Designing a minibinder for a ubiquitin-like domain-containing protein from Macrosiphini

Target sequence: MASAFPFGAANGEASKDEKPSSTTNGKAPAAGDQHIRIRVITSDMTNEVHFRLRKEVPMIRMKRAYAEKLGHNLNELRYVFDGRRITDTDTPKSLGMVNDDVVEIYQERTGGGM

Starting binder sequence: SLENGIEMVIILKSGLTLRAVFDEVPREMYFDVEEARRVLRAYGITAKSDEEAQIKIQELINRLFAQQ

Predicted complex (target, then binder):
């Protein structure tokens, strides 16, 4: 179980107290129903990163994490969901995201070198 | 509020995965040390401490994802 959080995100089983009709045997459940897993894929399909975050977290948090850990400047990337650019204040909830939804990454500018 | 609790999993071409957990304060992101060491070993890299593993895995990831 050390890293398995996707197993209840959609049906609430992995979230805290997600057992329908009952509190989960007094054992603190994983927070699956308050979290969403999304797939972040570069436009050339060479890189894929998964994020798990609370549905109310501003997407600036995801953008910063991606850029910093993969060696990009924050402003050089554009994040797109469902054909629309994701803003910093969007949340998975406000975007209507569900588990395994895809966010595409594009270069914001390609002058000079690209 | 709820800025903590972001988890990121990088999918490597080898099929290995590398998890990072993000704290809001300080704004630092830490890879899972056991997974980082596993990935480093797959690339022939050893680390003498957890801190060294964090440095080396970040350098490796930067090279792998910056070069295509």

All structures and effects described here are computed, with each outcome resting on a model's assessment of the predicted interface rather than on a measurement.

1. Would dropping G5K from the panel mean missing a better predicted binder? Binder G5, in the first strand, only grazes target R52 and L53. No, drop it; predicted binding declines, and the starting design remains the parent. The model cannot place this mutant reliably, so there are no contacts to explain the loss.

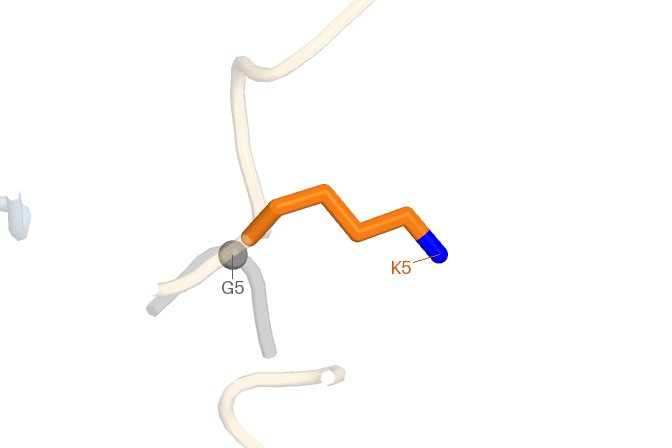
G5K is shown with no target residue near enough to draw; close-ups use gray for the old side chain, orange for the new one and blue for target residues. Each close-up shows one of several predicted models, with close polar atoms joined by dashes; the text counts only contacts that most of the models share.

2. Is G5K together with E34A likely to hurt the interaction? Binder G5 brushes target R52 and L53, while E34, in the first helix, has no lasting contact with the target. Yes, the pair is predicted to hurt it. K5 brushes the same residues and A34 stays uninvolved. Binder I6 gains contact with target L53, and binder M8 with target A65 and Y66, so the contacts do not account for the decline.

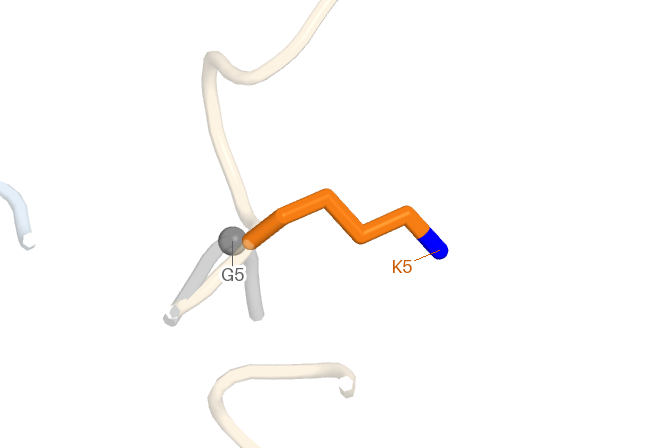
G5K, with no target residue within drawing range.

3. What does L2Q do to predicted affinity? Binder L2 lies in the opening loop, free of the target. The replacement leaves it about unchanged. Q2 is also uninvolved, which probably explains why a polar side chain serves as well as a greasy one. Small gains elsewhere, such as binder I10 meeting target V49, bring no clear benefit.

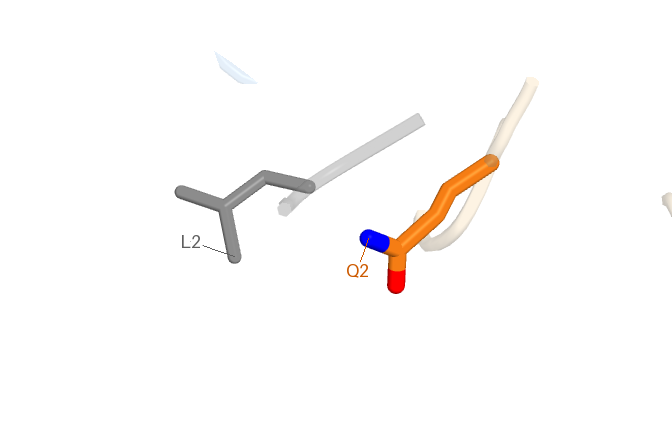
L2Q, with the old binder laid onto the new pose and no target residue close enough to show.

4. Would leaving out R27K cost us a better predicted binder? Binder R27, in the third strand, forms a salt bridge with target E68 but also sits near the positive target R64. No, modelled binding is about the same. K27 holds neither contact, so losing an attraction may be offset by losing a repulsion.

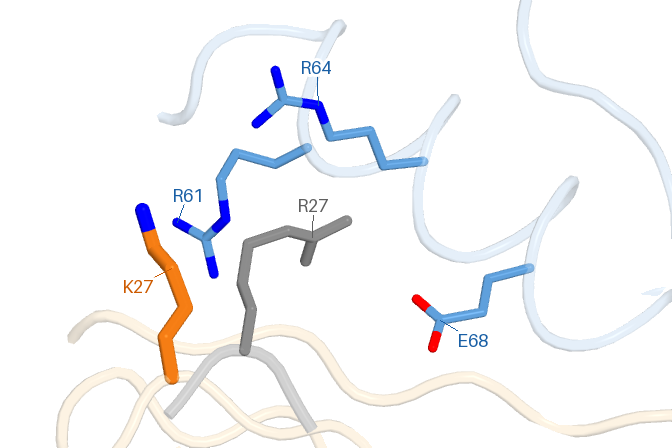
R27K beside target R61, R64 and E68.

5. Is Q68E likely to weaken the interaction? Q68, the binder's last residue, hydrogen-bonds to target T46. No, the predicted interaction stays much the same. E68 of the binder loses that bond, while binder K13 picks one up with the backbone of target T46. A bond from a flexible chain end is probably worth little.

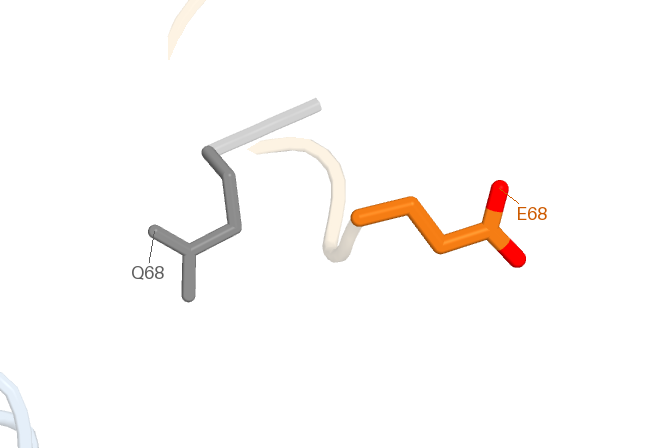
Q68E, with the old binder overlaid on the new pose and no target residue near enough to draw.

6. How does K13R affect predicted affinity? Binder K13, in the loop after the first strand, lightly touches target T46. It makes little difference. R13 keeps the positive charge and finds no stable partner, suggesting that the original touch contributes little.

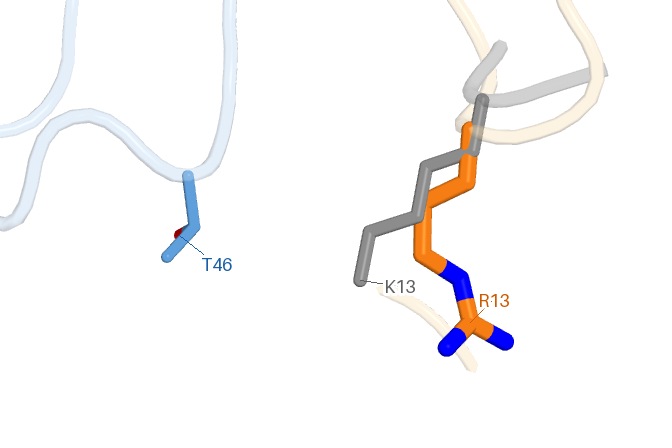
K13R near target T46.

7. If Y30P with F31E were skipped, would a better predicted binder be missed? In the binder's third strand, Y30 skims target K69 and F31 rests against it. No, predicted binding declines. The model finds no dependable arrangement for the complex. Proline removes a backbone hydrogen-bond donor and glutamate puts a charge where an aromatic ring was, so either could unsettle the strand.

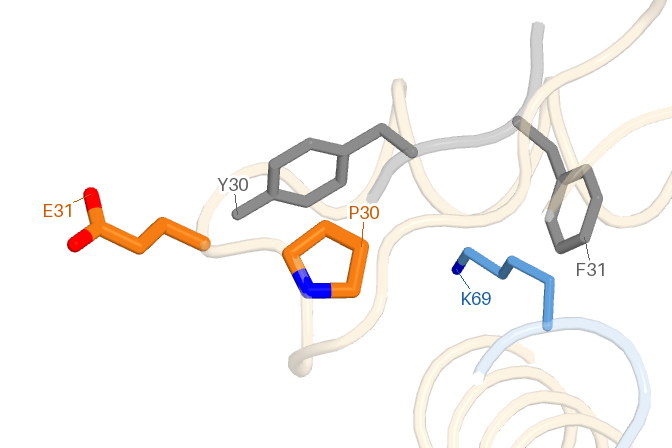
Y30P and F31E, laid onto the parent's pose near target K69.

8. Should we expect I11V with R27K to hurt the interaction? Binder I11 pairs its backbone with target E48 and leans on E48 and H50, while binder R27 lies by target E68 and R64. No, predicted binding holds about steady. V11 keeps the backbone bond and the H50 contact, giving up only the packing against E48, and K27 again disengages. Valine suits a strand, which probably preserves the pairing.

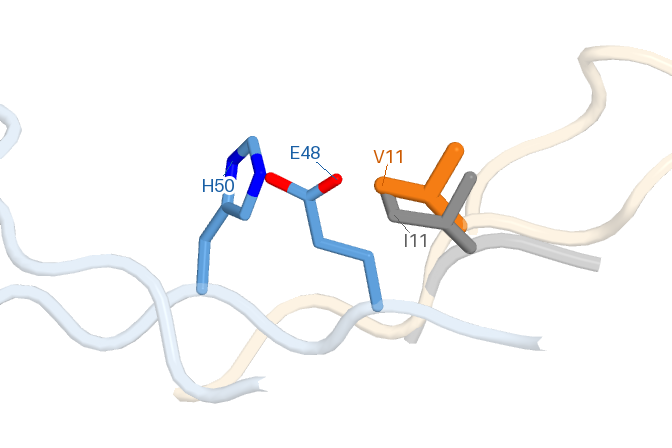
I11V against target E48 and H50.

9. What do G5A and E7L together do to predicted affinity? Binder G5 grazes target R52 and L53, and binder E7 holds target R52 through both backbone pairing and a salt bridge. They lower it sharply. No trustworthy pose emerges. Leucine cannot form the salt bridge, a plausible cause, but the effect of A5 cannot be separated out.

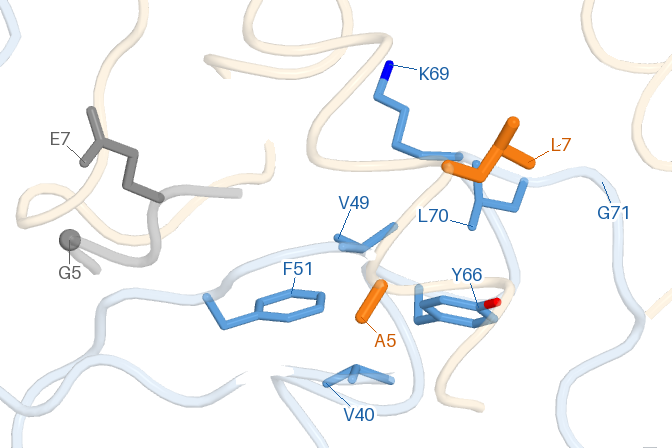
G5A and E7L, laid onto the parent's pose, with target residues including V49, F51, Y66, K69 and L70.

10. Would dropping F31M with F65L mean losing a better predicted binder? Binder F31 lies against target K69, and binder F65, in the second helix, against target N47 and L70. No, modelled binding weakens. M31 still meets K69, but L65 reaches only L70, and binder M29 loses its backbone bond to K69. The more slender side chains may fill the space less well than the rings, though either replacement could be responsible.

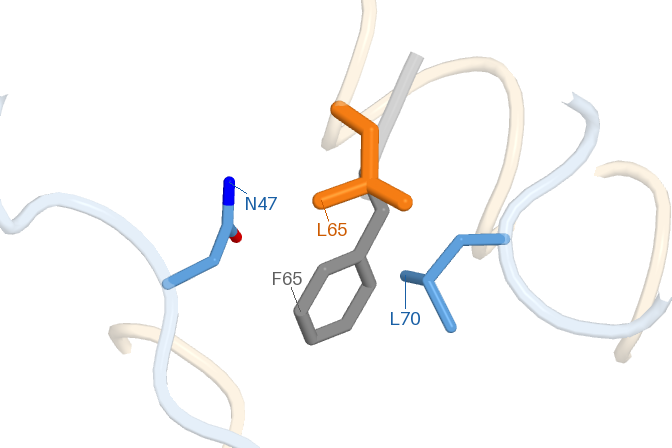
F65L beside target N47 and L70.

11. Are L2V and R27M likely to harm the interaction? Binder L2 has no regular partner, and binder R27 bridges to target E68 close to R64. No, the prediction hardly moves. V2 just reaches target H35, and M27 makes no lasting contact. With lysine and now methionine tolerated, the salt bridge from position 27 looks dispensable.

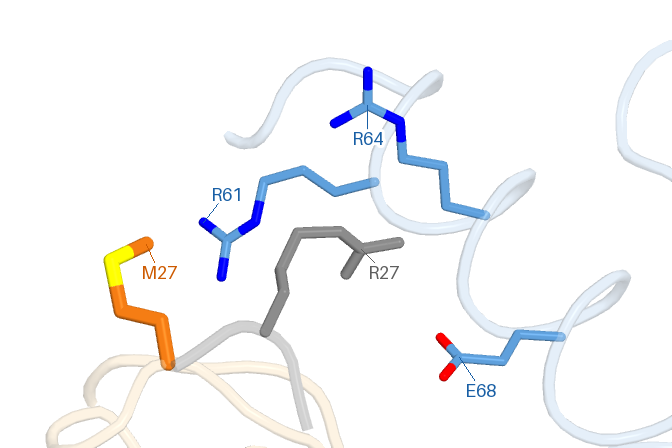
R27M near target R61, R64 and E68.

12. What happens to predicted affinity with E3P and E28Q? Neither binder E3, in the opening loop, nor binder E28, in the third strand, steadily engages the target. It rises greatly, and this mutant becomes the parent. P3 brushes target H35 and R54, while Q28 stays uninvolved. Binder I6, I10 and F22 gain contacts with target L53, V49 and R64, respectively. Binder I10 leaves target L70, binder F31 leaves target K69, and binder M29 loses its backbone bond to K69. Proline may stiffen the loop and help seat the first strand, but both replacements also remove a negative charge, and neither is tested alone.

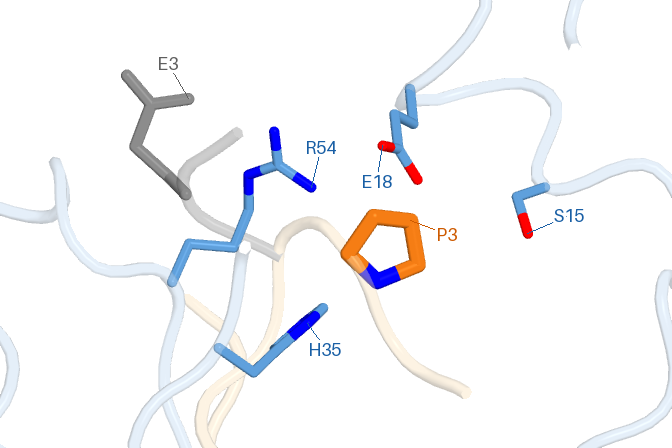
E3P, with the old binder laid onto the new pose, alongside target S15, E18, H35 and R54.

13. Would omitting F31H mean passing over a better predicted binder? In this parent, binder F31 has no persistent target contact. No, predicted binding falls. H31 touches and hydrogen-bonds to target K69, but the binder shifts. Its M8 gains target Y66 and L70, while its I6 loses target L53 and its F22 loses target R64. The phenylalanine may matter for the binder's own shape, which would fit the declines in mutants 7 and 10 too.

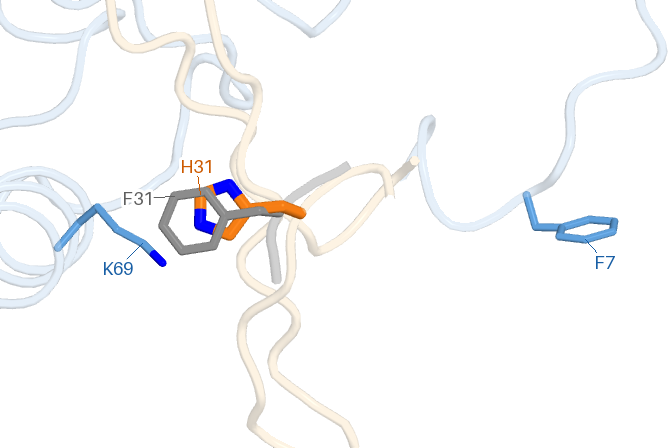
F31H with target F7 and K69.

14. Is G5K with D32N likely to hurt the interaction? Binder G5 now skims target R52 and R61, and binder D32 sits in a loop without a target partner. No, the pair is predicted to help, and it is carried into the new parent. K5 only grazes R61, and N32 stays uninvolved. The backbone bond to target R61 passes from binder N4 to P3, binder F65 gains a backbone bond to target H72, and binder F22 leaves target R64. Since G5K fares worse in mutants 1 and 2, the gain may depend on N32 or on the altered parent.

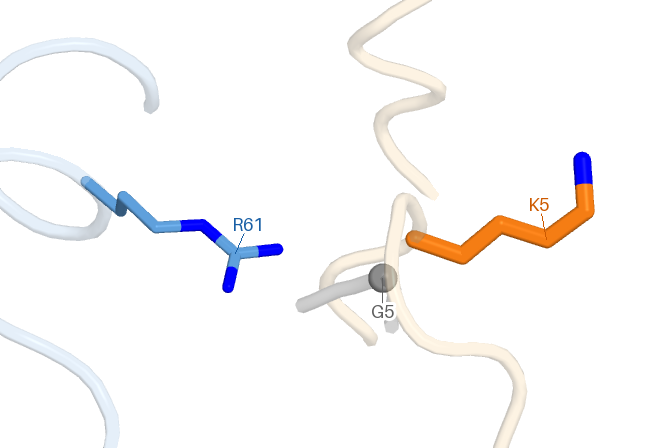
G5K next to target R61.

15. What does P26K do to predicted affinity? Binder P26 is in the loop before the third strand and has no steady hold on the target. It raises it, so K26 joins the parent. The lysine finds no partner either, but binder I6 gains target A65, and binder F65 gains target Y66 while losing its bond to H72. The effect is probably indirect, perhaps through a freer loop or a less negative binder.

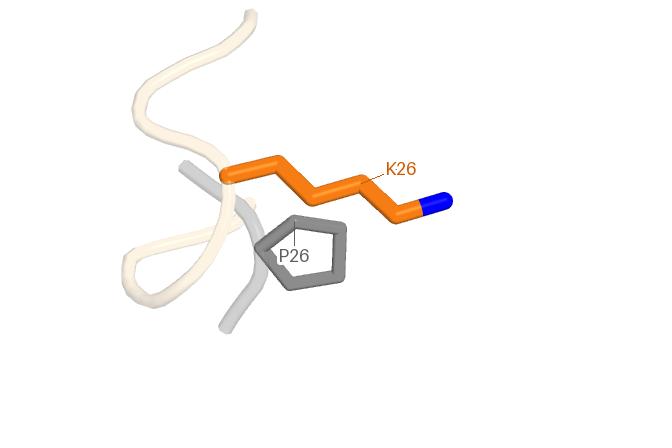
P26K, with no target residue close enough to appear.

16. Would setting aside Q58D with Q68S forfeit a better predicted binder? Binder Q58, in the second helix, hydrogen-bonds to the backbone of target K69, and binder Q68 brushes target T42, T46 and N47. No, expected binding is about the same, and the parent stands. D58 forms a salt bridge with K69 and S68 bonds to N47, while binder I10 loses target V49. These exposed polar contacts may be worth no more than what they replace.

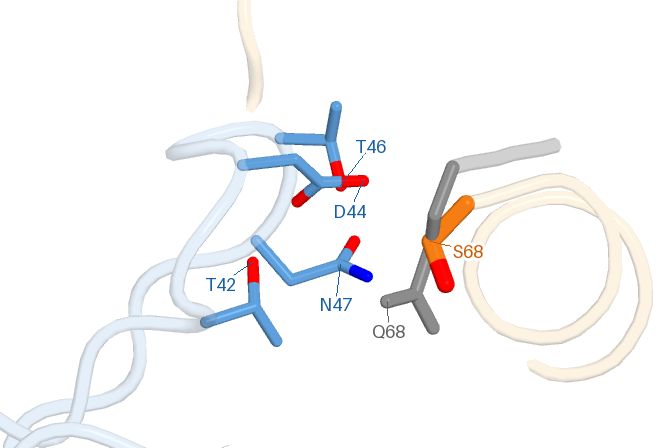
Q68S among target T42, D44, T46 and N47.

17. Are S1M and M29T likely to damage the interaction? Binder S1 lightly touches target H35, R52 and R54, and binder M29, in the third strand, lies across target K69 and L70. Yes, predicted binding suffers. M1 brushes more residues without settling against any. T29 keeps K69 but loses L70, and binder Q58 loses its bond to the K69 backbone. Threonine's short reach is a likely cause, although it is not tested alone.

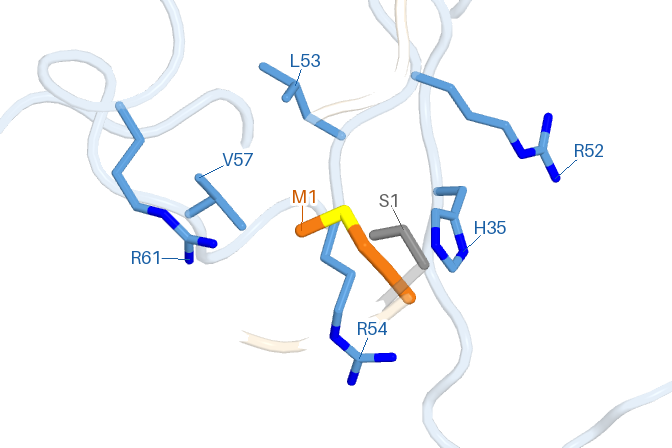
S1M near target H35, R52, L53, R54, V57 and R61.

18. How do I6Q and I11K change predicted affinity? Binder I6 nestles against target F51, L53, R61 and A65, while binder I11 pairs with target E48 and leans on E48 and H50. They lower it. Q6 keeps F51 and A65 and bonds to the backbone of target R52, but loses L53 and R61. K11 retains the isoleucine's contacts. That points to a polar side chain in a largely greasy patch as the problem, though K11 may contribute.

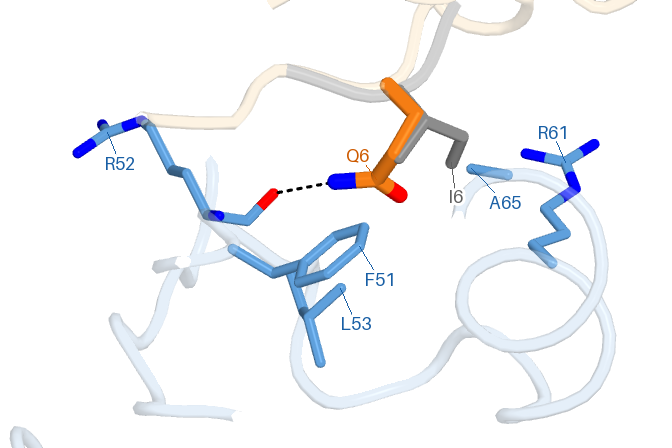
I6Q with target F51, R52, L53, R61 and A65.

The best design overall is mutant 15, which carries E3P, G5K, P26K, E28Q and D32N. Its interface is modelled with confidence, and it is predicted to bind far better than the starting design.

Final binder sequence: SLPNKIEMVIILKSGLTLRAVFDEVKRQMYFNVEEARRVLRAYGITAKSDEEAQIKIQELINRLFAQQ

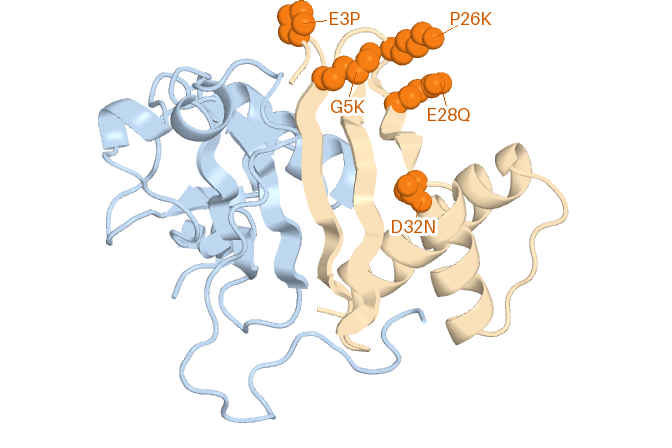
The whole final complex, with the target in pale blue, the binder in pale orange and the side chains that differ from the start as orange spheres.

The predictions favor a binder that lays a strand alongside the target's own, with binder E7, V9 and I11 pairing through their backbones with target R52, H50 and E48. Hydrophobic side chains support this pairing: binder I6 fills the patch around target F51 and L53, and binder M8 and I10 cover target V49. Binder E7 and E24 supply negative charges for target R52 and R61. Along the target's helix, the modelled interface uses large nonpolar side chains, with binder F22 over A65, E68 and K69, binder M29 over K69 and L70, and binder F65 reaching Y66 and L70.

The predictions also favor keeping binder F31 and adopting the five replacements above, although these make little direct contact and only P26K helps in a test by itself. Binder positions 2, 13, 27 and 68 tolerate the alternatives tried, and position 58 accepts aspartate alongside Q68S. The changes to avoid, each seen only in a pair, are making position 6 polar, removing the charge at 7, putting proline at 30, and shrinking 29 or 65. An extra hydrogen bond or salt bridge does not by itself promise better predicted binding.